# Nanobody recognition of ribonuclease VapC

The target is ribonuclease VapC from Verrucomicrobiota.

Target sequence: MVCADSSLLLKLYLREPETPAALAALNNVAGPVIFTPLHRLEIVNAIRRNLASQRIHRRQAQSALQTLRSDLRSGFYLQPPLDWTRVFQRAHQLSRKHARRLLVRSLDLLHVALALELGATEFLTFDDRQKQTASAEGLKVAP

Starting nanobody, numbered sequentially along the chain: EVQLVESGGGVVQPGGSLRLSCVASRILPAINPFAWYRQTPGNQRDWLATIIGLDDTDYADSVKGRFTVSRDNAKNTVYLQMNSLRPEDTALYYCRDEITDYWGQGTLVTVSS

All structures and effects described here come from computational prediction, not measurement.

## 1. Leucine 28 to tyrosine and proline 29 to phenylalanine

In the binder's CDR1, Leu28 grazes the target's Asn27, Asp71 and Phe76, while Pro29 rests against Phe76. Replacing both is instructive because it greatly impairs predicted binding. The variant has no reliable placement on the target. Two aromatic rings may crowd the site, or the loop may need proline's rigidity; the substitutions cannot be judged separately.

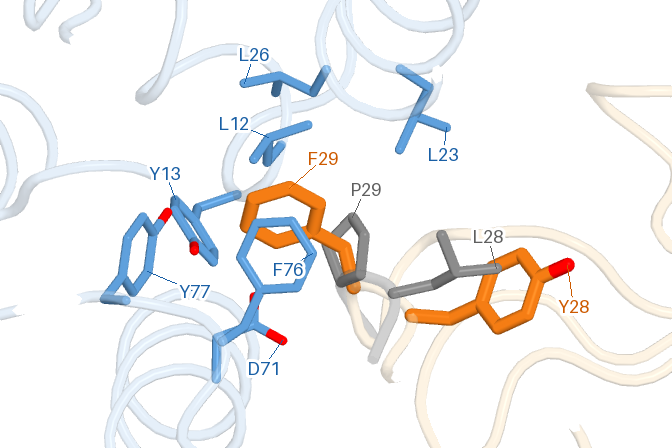
Leucine 28 to tyrosine and proline 29 to phenylalanine near target Asp71 and Phe76, with old side chains gray, new ones orange and target residues blue. Throughout, dashed lines are the polar contacts of just the one model drawn; the discussion ignores those that don't recur across predictions.

## 2. Isoleucine 31 to aspartate and threonine 100 to serine

The binder's Ile31, in CDR1, lies against target Leu12, Arg15 and Leu23, and Thr100, in CDR3, meets target Asn27. The predicted outcome is a large loss of binding, with no dependable model of the complex. A carboxylate between leucines would be costly to bury, although the serine may also contribute.

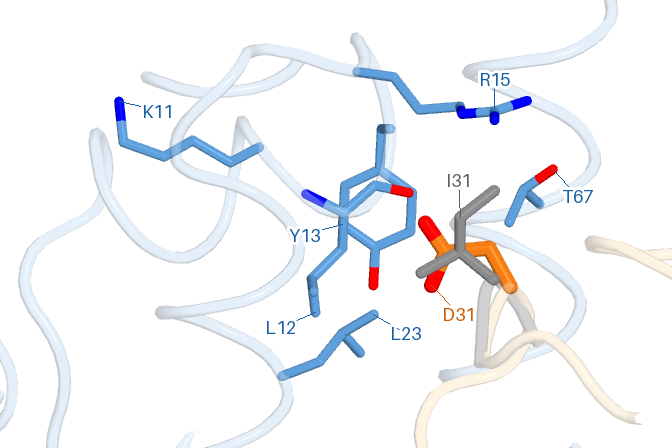
Isoleucine 31 to aspartate, overlaid on the earlier design's pose, near target Leu12, Arg15 and Leu23.

## 3. Proline 29 to arginine and isoleucine 31 to valine

These two binder residues cover a largely nonpolar patch, Pro29 at target Phe76 and Ile31 at Leu12, Arg15 and Leu23. The modelled interaction suffers severely, and the binding arrangement becomes uncertain. Arginine brings charge to a greasy surface and valine fills less space, so either could be responsible.

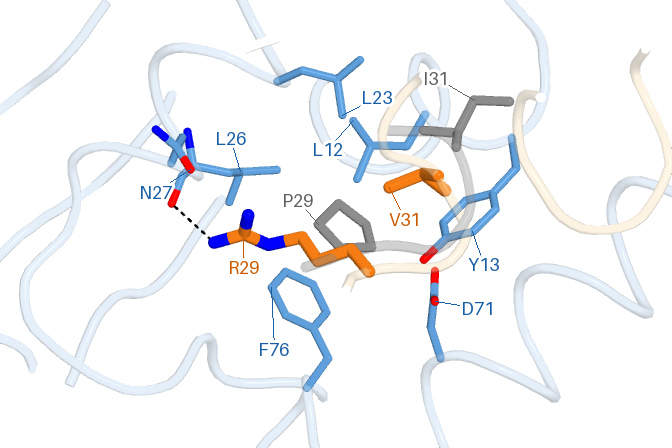
Proline 29 to arginine and isoleucine 31 to valine near target Leu12, Leu23 and Phe76.

## 4. Arginine 26 to tyrosine

Arg26 in CDR1 hydrogen-bonds to the backbone of the target's Leu26, Asn27 and Val29, and leans on Asn27. Predicted binding under this substitution is impaired. Tyrosine makes no lasting contact. A target helix ends here, and its exposed carbonyl oxygens probably prefer a flexible, positively charged donor to a stiff, neutral ring.

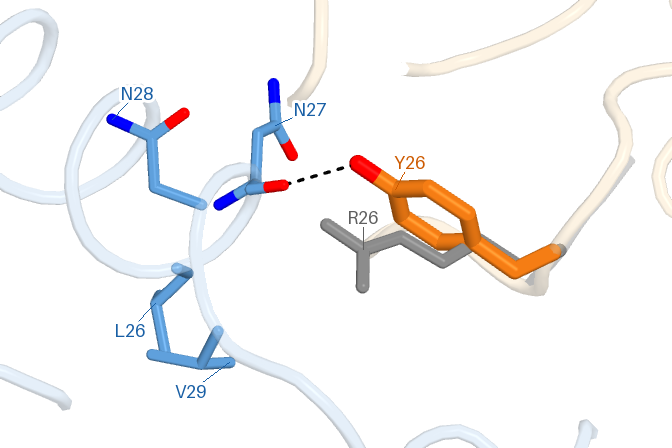
Arginine 26 to tyrosine beside target Leu26, Asn27 and Val29.

## 5. Aspartate 97 to glycine

The binder's Asp97, in CDR3, only brushes target Asn27. Compared with the working design, the glycine variant is predicted to preserve affinity. Gly97 has no persistent target contact, suggesting that the aspartate contributes little. The substitution is not kept.

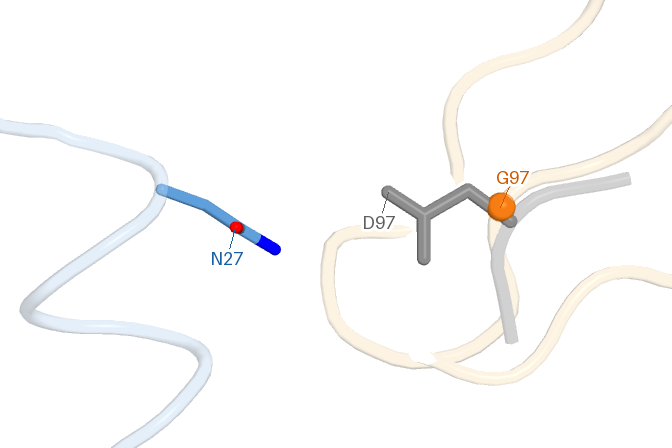
Aspartate 97 to glycine near target Asn27.

## 6. Alanine 30 to arginine and threonine 100 to glutamate

Ala30 in CDR1 hydrogen-bonds through its backbone to target Asp71, while the binder's Thr100 sits against target Asn27. This pair merits attention because it sharply weakens predicted binding. No credible bound arrangement emerges. Arginine might seem a natural partner for Asp71, but the backbone's close approach may leave little room for it. The glutamate could equally be at fault.

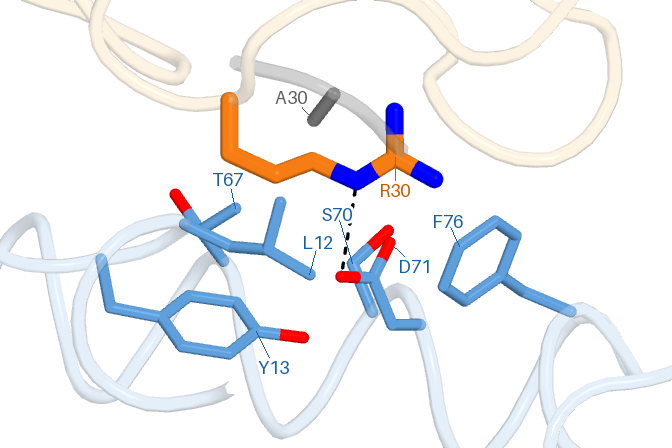
Alanine 30 to arginine near target Ser70, Asp71 and Phe76.

## 7. Asparagine 32 to glutamine

Asn32 in CDR1 forms a hydrogen bond with target Asn27. The computed outcome is no real change in binding. Glutamine makes the same bond, so the site apparently accepts an amide on a slightly longer arm. The working design retains asparagine.

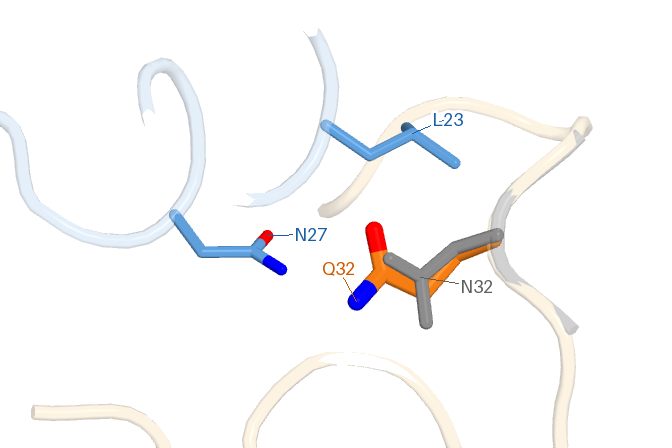
Asparagine 32 to glutamine beside target Leu23 and Asn27.

## 8. Proline 33 to arginine

Pro33 in CDR1 makes only glancing contact with target Leu23. The predicted interaction suffers. Arginine finds no steady partner, and although the binder's Pro29 gains contact with Leu23, two polar links disappear: the salt bridge from binder Asp56 to target Arg15, and the hydrogen bond from framework Asn73 to target Ser70. Such scattered changes suggest a shift in how the binder sits.

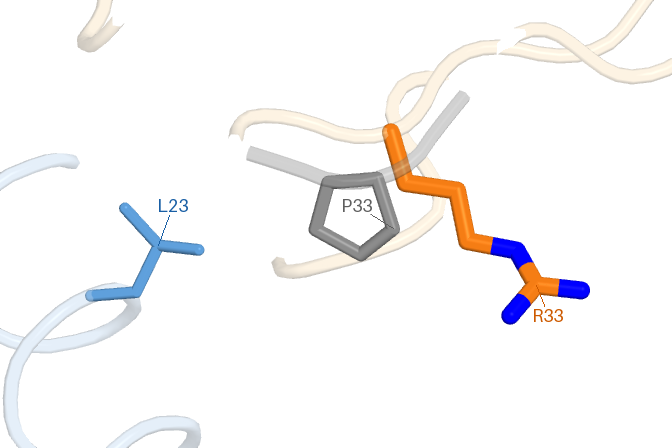
Proline 33 to arginine near target Leu23.

## 9. Leucine 54 to alanine

Leu54 in CDR2 lies across Gln66 and Ser70 on a target helix. Modelled binding under this substitution is preserved. Alanine loses those contacts; elsewhere, the binder's Pro29 reaches target Leu23 and Ile31 parts from target Arg15. Leucine's packing on this polar surface seems dispensable, but the working design stays unchanged.

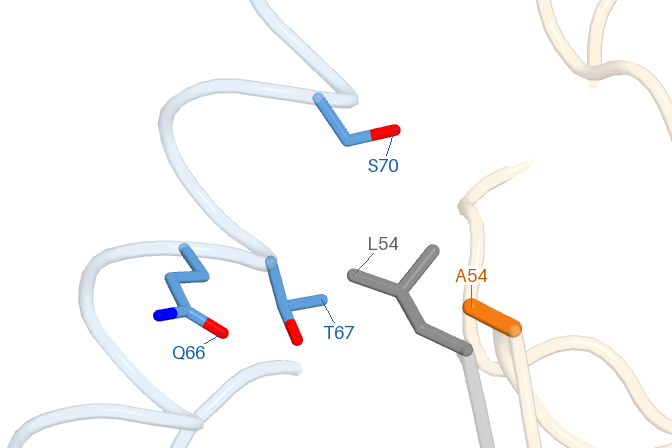
Leucine 54 to alanine beside target Gln66 and Ser70.

## 10. Arginine 26 to lysine and leucine 54 to phenylalanine

The binder's Arg26 engages the backbone of target Leu26, Asn27 and Val29, while Leu54 touches target Gln66 and Ser70. Compared with the working design, the pair is predicted to enhance affinity, and both substitutions are carried forward.

Lys26 keeps the backbone hydrogen bonds, though not the packing against Asn27. Phe54 rests on Ser70, and the binder's Pro29 gains target Leu23. Lysine may suit the helix end, or the ring may cover the surface better, but neither is tested alone.

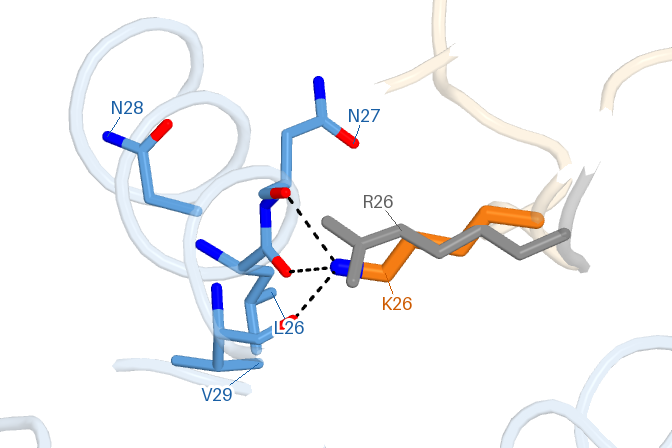
Arginine 26 to lysine beside target Leu26, Asn27 and Val29.

## 11. Lysine 26 to serine

The binder's Lys26 now supplies the hydrogen bonds to target Leu26, Asn27 and Val29. The substitution is informative because it impairs predicted binding. Serine holds no stable contact, and binder Pro29 loses target Leu23. Together with the tyrosine result, this suggests that a hydroxyl cannot replace a long, positively charged side chain here.

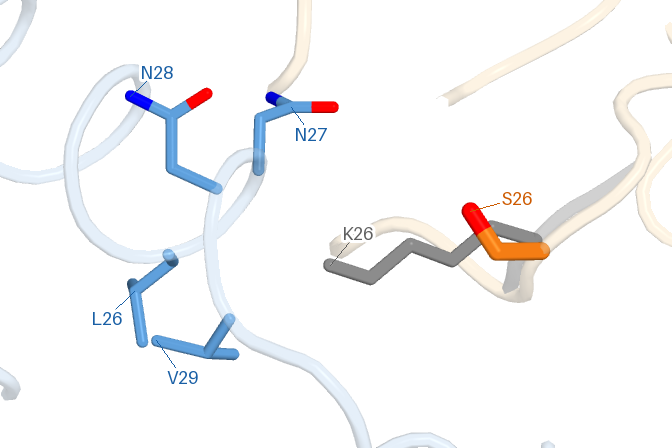
Lysine 26 to serine beside target Leu26, Asn27 and Val29.

## 12. Aspartate 101 to glycine

Asp101 in CDR3 has no sustained contact with the target. The predicted outcome is a gain in binding, and glycine joins the working design. It makes no such contact either, so the contacts do not explain the result. An indirect effect through charge or loop flexibility is possible.

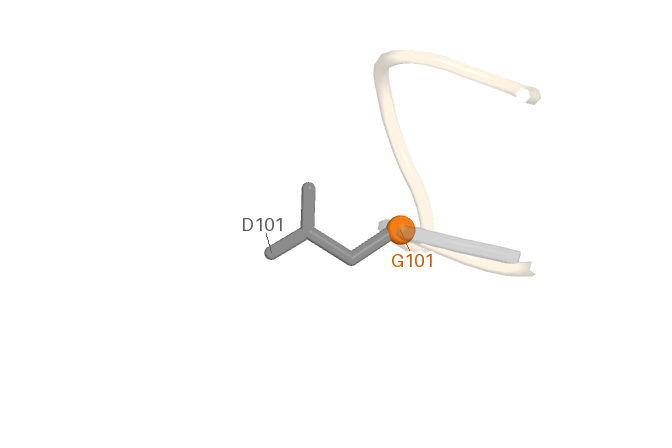
Aspartate 101 to glycine, with no target residue close enough to be drawn.

## 13. Aspartate 56 to proline

Asp56 in CDR2 forms a salt bridge with Arg15 in a target loop. The modelled interaction benefits, and the substitution is kept. Proline itself stays clear of steady contact, but the neighbouring binder Asp55 takes over the salt bridge. The binder's Phe54 also reaches target Gln66, and its Leu28 settles against target Asn27. Proline may restrain CDR2 in a shape that presents its neighbours better.

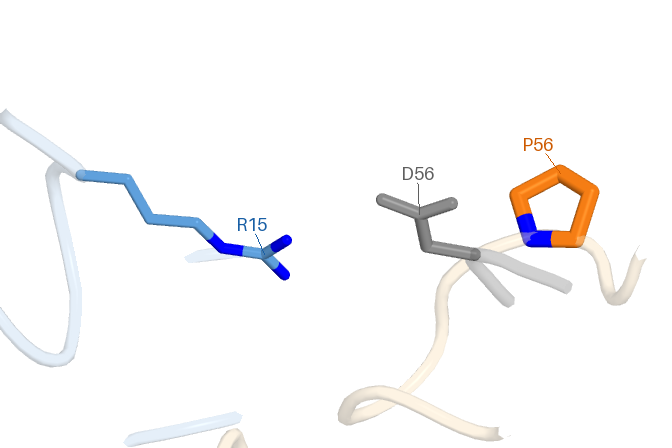
Aspartate 56 to proline near target Arg15.

## 14. Asparagine 32 to lysine

The binder's Asn32 still hydrogen-bonds to target Asn27. Predicted binding under this substitution is impaired. Lysine keeps the bond, yet binder Leu28 loses Asn27, and binder Pro29 loses target Leu12 and Leu23. The longer, charged side chain probably unsettles the packing of CDR1.

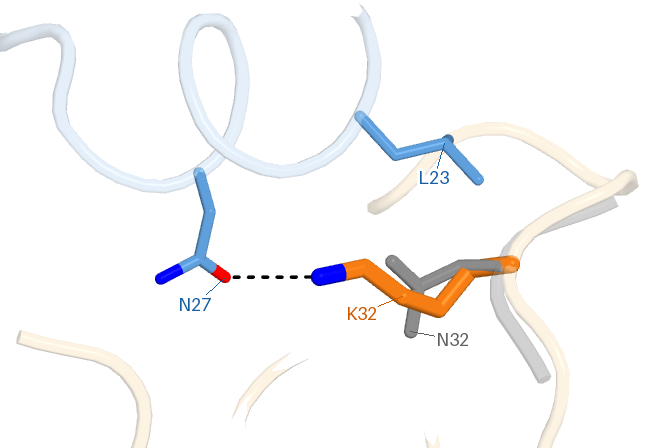
Asparagine 32 to lysine beside target Leu23 and Asn27.

## 15. Asparagine 32 to methionine

This step again replaces the binder's Asn32, the hydrogen-bond partner of target Asn27. Compared with the working design, methionine is predicted to reduce affinity. It nestles against target Leu23 and Asn27, and binder Asp97 picks up a hydrogen bond to Asn27. However, binder Leu28 again loses Asn27, and Pro29 loses Leu23. Since glutamine is tolerated in the starting design, a neutral amide seems to fit best among the side chains tried.

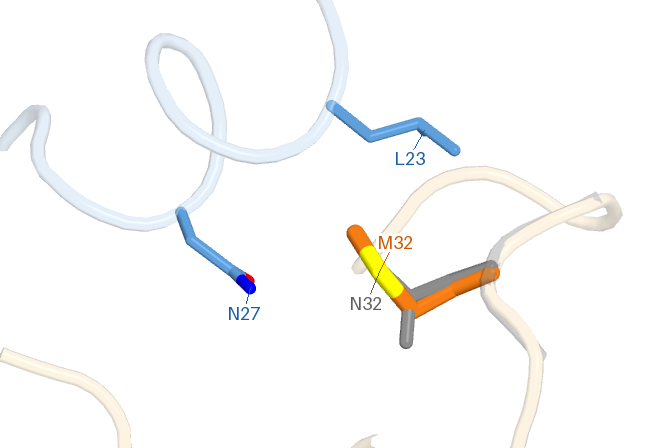
Asparagine 32 to methionine beside target Leu23 and Asn27.

## What the target favors

The best design is the working design from step 13, combining arginine 26 to lysine, leucine 54 to phenylalanine, aspartate 56 to proline and aspartate 101 to glycine. It is predicted to bind far better than the starting nanobody, with a confidently modelled interface.

Final sequence: EVQLVESGGGVVQPGGSLRLSCVASKILPAINPFAWYRQTPGNQRDWLATIIGFDPTDYADSVKGRFTVSRDNAKNTVYLQMNSLRPEDTALYYCRDEITGYWGQGTLVTVSS

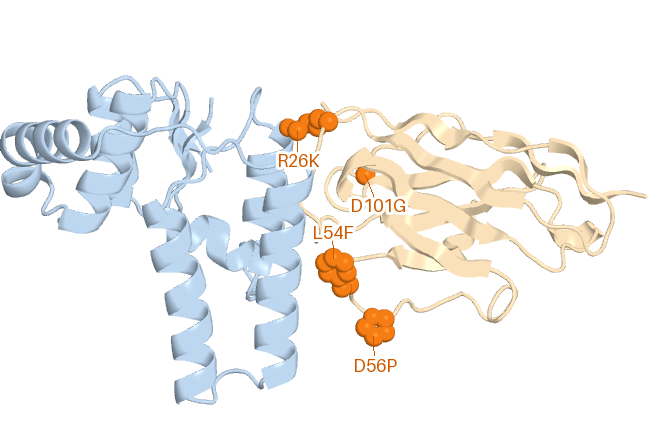
The final complex, with the target pale blue, the binder pale orange and side chains that differ from the start as orange spheres.

The predictions favor an interface carried mainly by CDR1. Binder position 26 calls for lysine or arginine to meet the backbone at the target helix's end, and position 32 for an amide facing target Asn27. Between them, the favored design keeps nonpolar residues: Ile27 against target Ser74, Gly75 and Phe76, Leu28 against Asn27, and Pro29 and Ile31 on Leu12 and Leu23. The small Ala30 offers its backbone to target Asp71.

In CDR2, the models favor an acidic partner for target Arg15, supplied by Asp55 when proline occupies position 56. Position 54 is more permissive, with phenylalanine in the best design. Framework Asn73 bonds to target Ser70. In CDR3, Ile99 covers target Pro20, Leu23 and Ala24, Thr100 meets Asn27, and glycine is preferred to aspartate at 101.

The predictions argue against tyrosine or serine at binder position 26, lysine or methionine at 32, and arginine at 33. They also warrant caution with added bulk or charge at positions 28 to 31, although that evidence comes entirely from paired substitutions.